Designing a nanobody against LptE

The starting design is a nanobody modelled against a helix and neighbouring strands of LptE, the LPS assembly lipoprotein of Thioalkalivibrio. Every structure and change in binding described here is computed, and none has been measured.

Target sequence: MPPQMERTWLTGMNANHGFARELSGLLRAGGVTLVDSREASTAEFRVQRLTTGRRVLSVGGDARVSEYELYMVLEYEVRGRGSEWALEPVTLNITREYVHDPLLVLSQGEQEQALREAMERDLAQLVMFRLQAAR

Starting nanobody: QVQLVESGGGLVQAGGSLRLSCAASGYTSSITLMGWFRQAPGKEREGVAAMSVSSGATLYADSVKGRFTISRDKGKNTVYLQMDSLKPEDTATYYCAAFRENLSGASVLQWGQGTQVTVSS

A model of the two together, with the target as the first chain:
Amino acid sequence: MPPQMERTWLTGMNANHGFARELSGLLRAGGVTLVDSREASTAEFRVQRLTTGRRVLSVGGDARVSEYELYMVLEYEVRGRGSEWALEPVTLNITREYVHDPLLVLSQGEQEQALREAMERDLAQLVMFRLQAAR
Amino acid sequence: QVQLVESGGGLVQAGGSLRLSCAASGYTSSITLMGWFRQAPGKEREGVAAMSVSSGATLYADSVKGRFTISRDKGKNTVYLQMDSLKPEDTATYYCAAFRENLSGASVLQWGQGTQVTVSS
Repeated sequence: MPPQMERTWLTGMNANHGFARELSGLLRAGGVTLVDSREASTAEFRVQRLTTGRRVLSVGGDARVSEYELYMVLEYEVRGRGSEWALEPVTLNITREYVHDPLLVLSQGEQEQALREAMERDLAQLVMFRLQAAR
Repeated sequence: QVQLVESGGGLVQAGGSLRLSCAASGYTSSITLMGWFRQAPGKEREGVAAMSVSSGATLYADSVKGRFTISRDKGKNTVYLQMDSLKPEDTATYYCAAFRENLSGASVLQWGQGTQVTVSS
């Protein structure tokens, strides 16, 4: 972990968002102290964009949806407080496809939610990979 | 417990190609992400490429984007790094790395032993 992130202020997202919870857990496990103000911080992790969506991927022969694509877009930057140290802004985009079955509509809401939660974990782990690679 | 074993390093001329492999064994169901780091003499260790086990999402360092490709064997816990258009600047020890969940549910970064890649001009 970059030493500049010893006390990190996370901004730009709802603290209850699944990605925020996942990232917070990983940062704490990596030895980062999360703080709730700029004044207490040594660095700011700022989320500039965090969007989630679903789009039609394919339709069947009856013109009904056959597959959906879930997507998440994260744009963030990290900047040290009172120093020139920073990580350049990056945009991460992840997608997952799933099959739509009209006979299973009630269980598909649970499947979609589980998939979104897995994607939030994926994003958090990719962020941690970059942070652990950085100086 | 997870063990990571790298292979495929060696000496190659600039412009050449190498393919690194990393085989994971042990409690591999706990692995959530696999990737590659590298460290040149006198330099800091840097991330090269990573892939999520569950989503297949990938991330590359800017210095290798378009030249290196990370891939995974679906039937096994093996990741590959295809390195094309190699440059002397790519000379480093390459380490396989894995994020895994320990028994308490926390994510842990696991390291391999490393394999040497040397690119001559």

Numbering runs sequentially along each chain, and residues belong to the nanobody unless assigned to the target. Leu33, Phe37, Ala50 and Phe99 cover the target's helix around Leu126 and Phe129. Thr32 hydrogen-bonds to the target's Gln125, while Ser52, Ser54 and Ser55 in CDR2 bond to its Asp122. Ala57 rests on the target's strand residue Ile94. Each mutant is built on and compared with the best design so far, called the incumbent.

1. What happens with isoleucine in place of Leu33, tyrosine in place of Phe99 and glycine in place of Leu103? Leu33 lies against the target's Gln125 and Leu126, Phe99 against its Met128 and Phe129, and Leu103 has no lasting contact. The set is predicted to be tolerated, without gain, so the starting design stays. In a shifted pose, Ile33 keeps the same partners and Tyr99 moves to the target's Gln125. Leu59 reaches the target's Leu92 while Ser54 loses its bond to Asp122, changes that may offset each other.

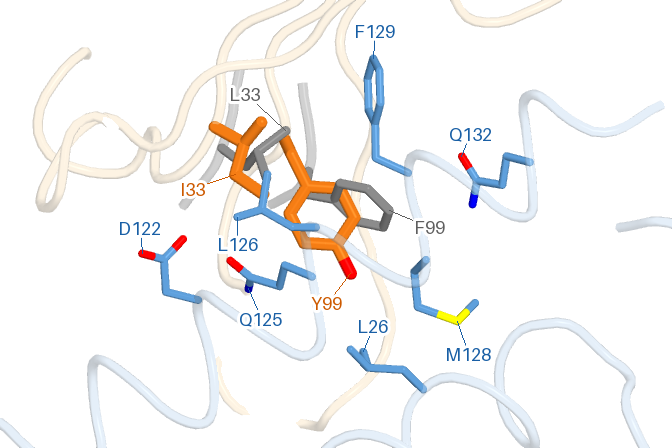
Tyrosine at 99 and isoleucine at 33 near the target's Gln125, Leu126 and Phe129, with old side chains gray, new ones orange and target residues blue. The close-ups each come from a single predicted structure, whose polar contacts are dashed; a bond that most other predictions lack is treated as absent in the text.

2. How does glycine fare in place of Arg100, a CDR3 residue with no steady hold on the target? The mutant underperforms in silico and is dropped. It has no reliable pose, so contacts cannot explain the loss. Glycine may loosen this version of the loop.

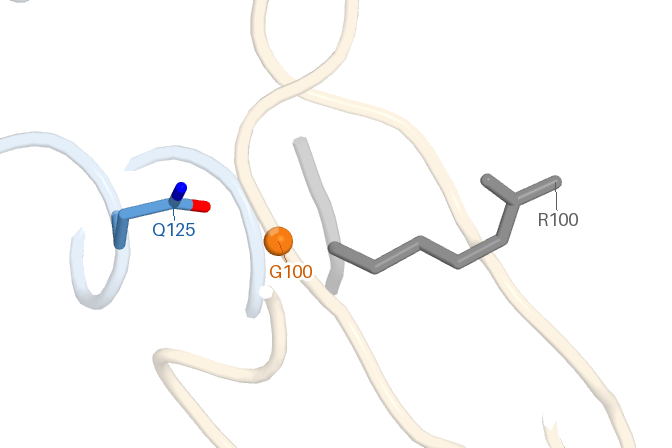
Glycine in place of Arg100, with the target's Gln125.

3. What follows from tyrosine in place of Phe99, arginine in place of Gly105 and phenylalanine in place of Ala106? Only Phe99 has regular partners, the target's Met128 and Phe129. The modelled interaction gets stronger, and this mutant becomes the incumbent. Tyr99 stays on the target's Phe129, Arg105 grazes its Ala29, and Phe106 finds no steady partner. The pose shifts, bringing Leu33 onto the target's Phe129 and Leu59 onto its Leu92. Broader hydrophobic contact may explain the gain, though no single substitution can be credited.

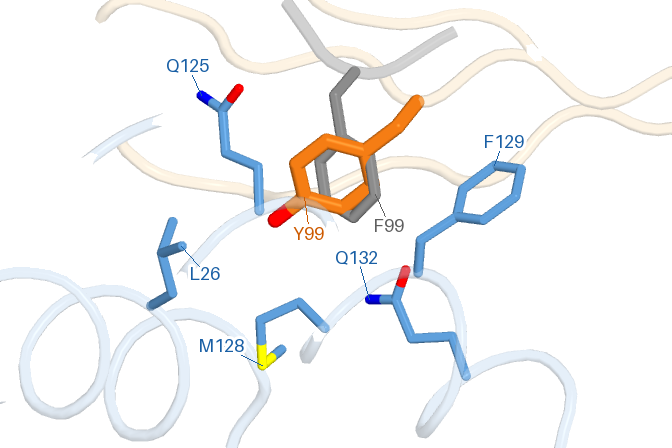
Tyrosine in place of Phe99, with the target's Met128, Phe129 and Gln132.

4. What is the effect of arginine in place of both Ser55 and Thr58, with aspartate in place of Ala97? Ser55 touches the target's Arg96 and hydrogen-bonds to its Asp122, while the other two make no regular contact. The combination is predicted to be severely damaging, and no dependable pose emerges. Arginine at 55 could crowd the target's Arg96 and repel its charge, although either other substitution might be responsible.

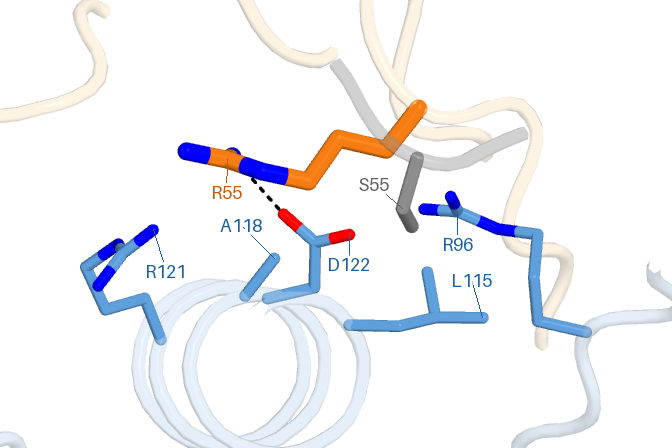
Arginine in place of Ser55, with the target's Arg96, Arg121 and Asp122.

5. How does the design respond to arginine in place of Ser52, threonine in place of Ala98 and glutamine in place of Ser107? Ser52 bonds to the target's Asp122, Ser107 brushes its Gln132, and Ala98 has no steady partner. This mutant comes out far behind in the prediction, with its placement uncertain. Arginine could in principle pair with aspartate, but may be too long for a site that serine fits.

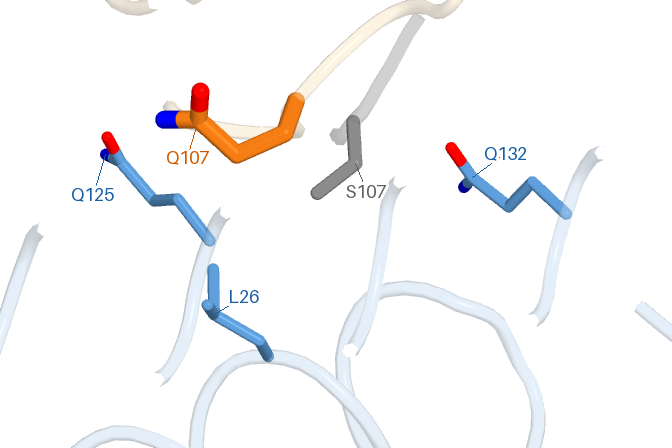
Glutamine in place of Ser107, laid onto the incumbent's pose near the target's Leu26, Gln125 and Gln132.

6. What about alanine alone in place of Ser52, which hydrogen-bonds to the target's Asp122? The modelled interaction gets weaker, and the pose cannot be trusted. Alanine removes only the hydroxyl, suggesting that its bond helps seat this particular incumbent.

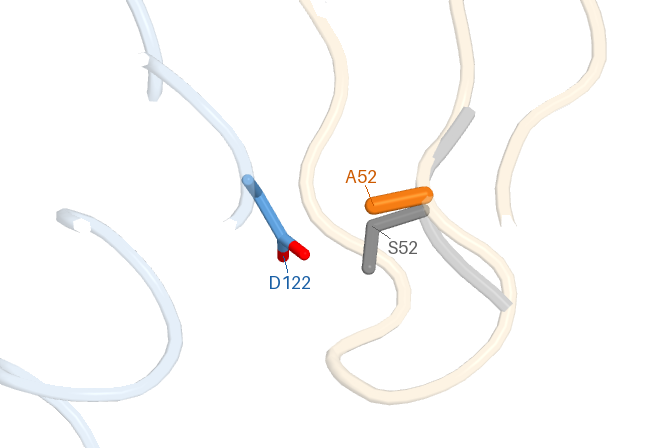
Alanine in place of Ser52, with the target's Asp122.

7. What comes of phenylalanine in place of Leu33, serine in place of Gly56 and glycine in place of Glu101? Leu33 sits on the target's Leu126 and Phe129, Glu101 skims its Leu26 and Gln125, and Gly56 has no lasting contact. The mutant underperforms badly in silico and settles into no clear pose. A rigid ring may overfill the space at 33, or exchanging glycines may disturb the loops.

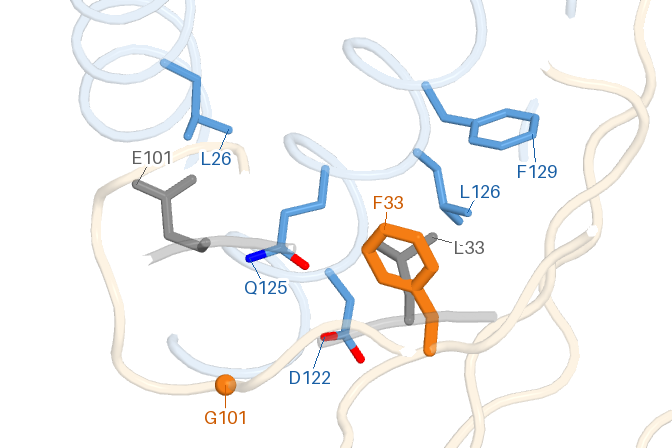
Phenylalanine at 33 and glycine at 101, with the target's Leu26, Gln125, Leu126 and Phe129.

8. What results from phenylalanine in place of Leu59, histidine in place of Tyr99 and isoleucine in place of Ser107? Leu59 meets the target's Leu92 and Leu126, Tyr99 its Phe129, and Ser107 just reaches its Gln132. The prediction is essentially unchanged, and the incumbent stays. Phe59 keeps both leucine partners. His99 retains the target's Phe129, touches its Met128, and bonds to its Gln132 and the backbone of its Gln125. Ile107 reaches the target's Leu26 and Thr58 bonds to its Thr95, but Glu44 loses a salt bridge to its Arg135. The added contacts bring no net predicted benefit.

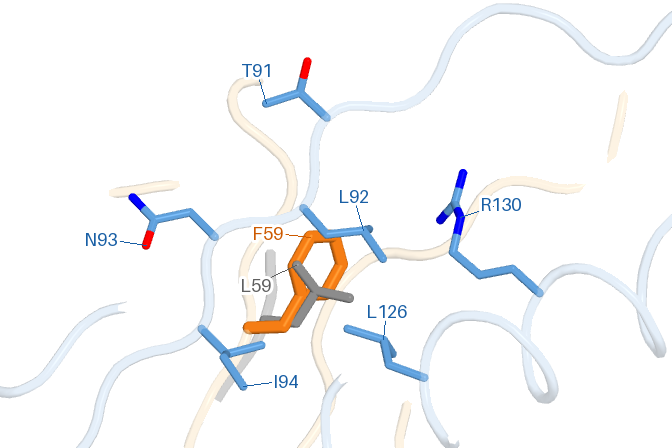
Phenylalanine in place of Leu59, with the target's Leu92, Ile94, Leu126 and Arg130.

9. Where does the design land with tyrosine in place of Thr58, valine in place of Ala97 and leucine in place of Ser107? Of these, only Ser107 touches the target, lightly, at Gln132. The mutant comes out behind in the prediction. Yet Tyr58 bonds to the target's Glu97, Val97 meets its Phe129, Leu107 lies on its Leu26 and Gln125, and Tyr99 bonds to its Gln132. These contacts do not account for the loss.

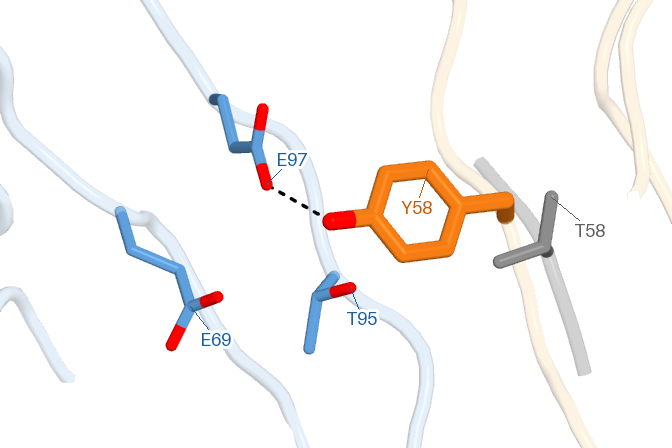
Tyrosine in place of Thr58, with the target's Glu69, Thr95 and Glu97.

10. What happens with valine in place of both Glu101 and Ser107, plus isoleucine in place of Asn102? Glu101 grazes the target's Leu26 and Gln125, Ser107 grazes its Gln132, and Asn102 has no steady partner. The modelled interaction gets much weaker, leaving no credible pose. These branched side chains may together reshape CDR3, but their individual effects cannot be separated here.

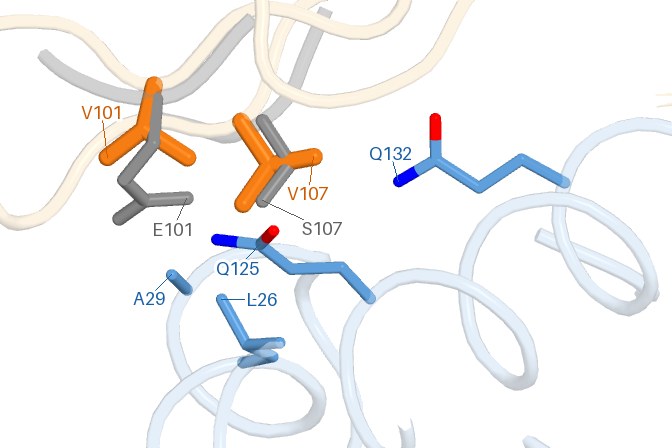
Valine at 101 and 107, with the target's Leu26, Ala29, Gln125 and Gln132.

11. How do methionine in place of Tyr99, arginine in place of Glu101 and valine in place of Ser107 fare? Tyr99 rests on the target's Phe129, while the other two touch only lightly. The set is predicted to be very damaging, and the pose is unresolved. Losing the ring at 99 may matter. Val107 is also suspect, being shared with the previous mutant.

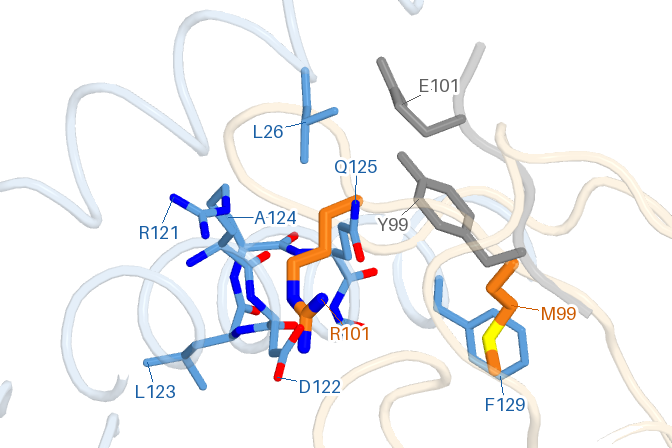
Arginine at 101 and methionine at 99, laid onto the incumbent's pose near the target's Leu26, Gln125 and Phe129.

12. What does isoleucine do alone in place of Asn102, which has no regular contact with the target? The mutant outperforms the incumbent by a wide margin in silico and replaces it. Ile102 has no steady contact either. Glu44 loses its salt bridge, and Glu101 approaches the like charge of the target's Glu22, so contacts do not explain the gain. An effect on CDR3 shape is one possibility.

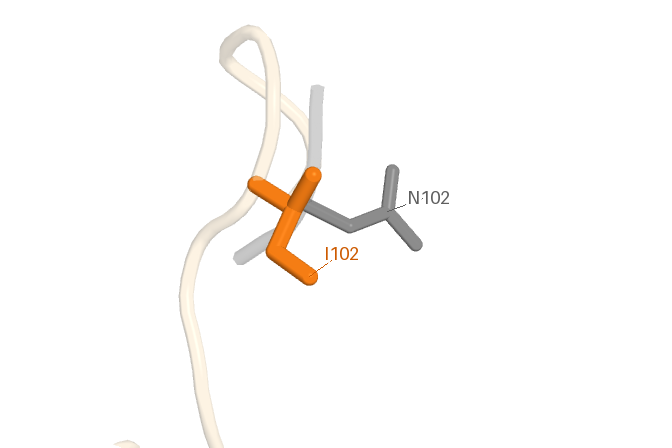
Isoleucine in place of Asn102, with no target residue close enough to be drawn.

13. What is the result of lysine in place of Ser52, the hydrogen-bond partner of the target's Asp122? The substitution is predicted to be highly damaging, with no reliable pose. Together with the earlier arginine, this suggests that the site lacks room for a long side chain, even one of complementary charge.

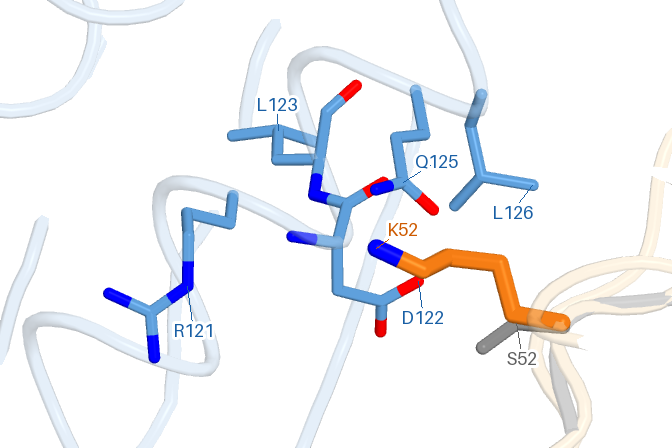
Lysine in place of Ser52, laid onto the incumbent's pose near the target's Asp122, Gln125 and Leu126.

14. What follows from arginine in place of Thr32, lysine in place of Ser54 and phenylalanine in place of Tyr99? Thr32 bonds to the target's Gln125, Ser54 brushes its Arg96 and Asp122, and Tyr99 lies on its Phe129. The mutant falls far behind in the prediction and has no trustworthy pose. Phe99 was accommodated in the starting design, so the two long, positive side chains are likelier causes, perhaps through crowding or repulsion from the target's arginines.

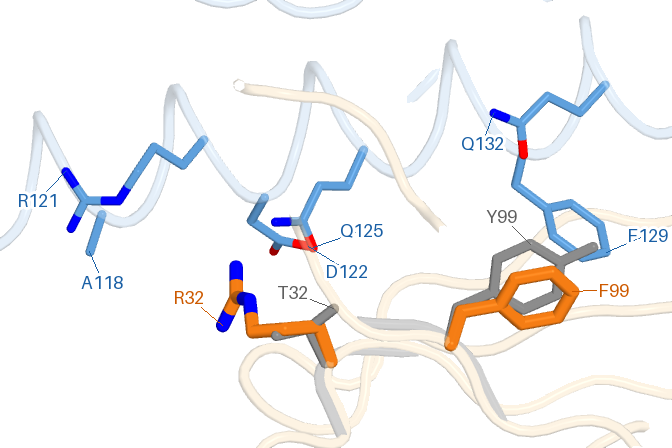
Phenylalanine at 99 and arginine at 32, laid onto the incumbent's pose near the target's Arg121, Gln125 and Phe129.

15. What happens with alanine in place of Ser52, glycine in place of Arg100 and valine in place of Glu101? Ser52 bonds to the target's Asp122, and Arg100 has no steady contact. Glu101 now touches the target's Leu26, bonds to its Gln125 and sits near its Glu22. The combination is predicted to be advantageous and becomes the incumbent. Ala52 nestles against the target's Asp122 and Leu126, Val101 only skims its Gln125, and Gly100 has no regular partner. Glu44 regains its salt bridge, while Leu33 and Ser55 add contact with the target's Gln125 and Arg96, respectively. Removing the repulsion at 101 may help. Ala52 and Gly100 each underperformed alone in earlier designs, so their effects appear to depend on context.

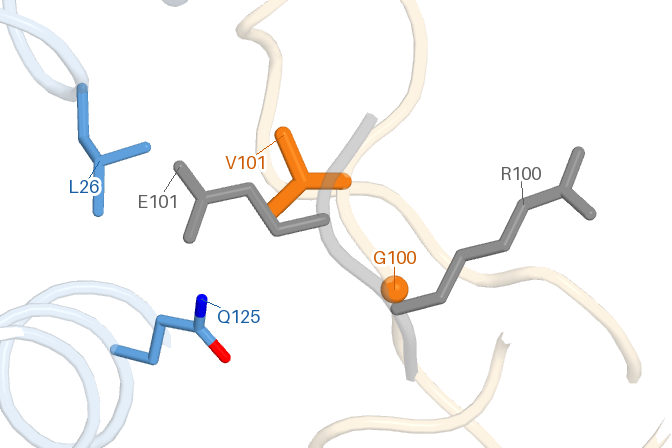
Valine at 101 and glycine at 100, with the target's Leu26 and Gln125.

This last mutant is the best overall, far ahead of the start in the prediction and with a confidently modelled interface. It carries Ala52, Tyr99, Gly100, Val101, Ile102, Arg105 and Phe106.

Final nanobody: QVQLVESGGGLVQAGGSLRLSCAASGYTSSITLMGWFRQAPGKEREGVAAMAVSSGATLYADSVKGRFTISRDKGKNTVYLQMDSLKPEDTATYYCAAYGVILSRFSVLQWGQGTQVTVSS

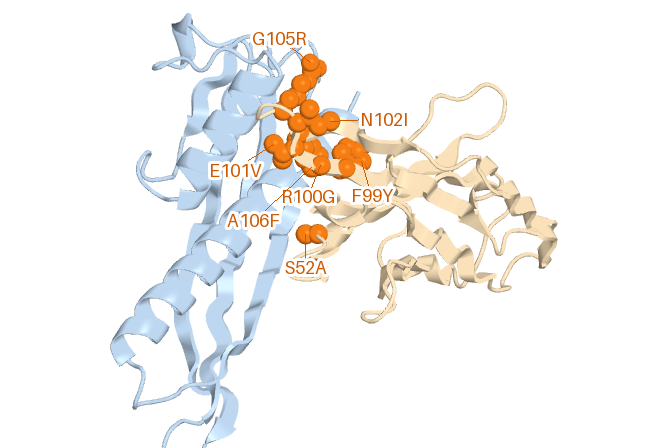
The final complex, with the target pale blue, the nanobody pale orange and side chains that differ from the start as orange spheres.

The predictions favor hydrophobic cover for the target's helix around Leu126 and Phe129, supplied by Leu33, Phe37, Ala50, a ring at 99 and, in the final pose, Phe106. Ala57 and a hydrophobic residue at 59 extend that cover to the target's Ile94 and Leu92. Small polar side chains suit the edge: Thr32 bonds to the target's Gln125, Ser54 to its Arg96 and Ser55 to its Asp122. Glu44 pairs with the target's Arg135, though that bridge seems dispensable.

The predictions also favor a small residue at 52, isoleucine at 102 and possibly an uncharged residue at 101. They argue against long, positive side chains at 52 and, less certainly because other substitutions came with them, against such residues at 32, 54 and 55, phenylalanine at 33 and valine at 107.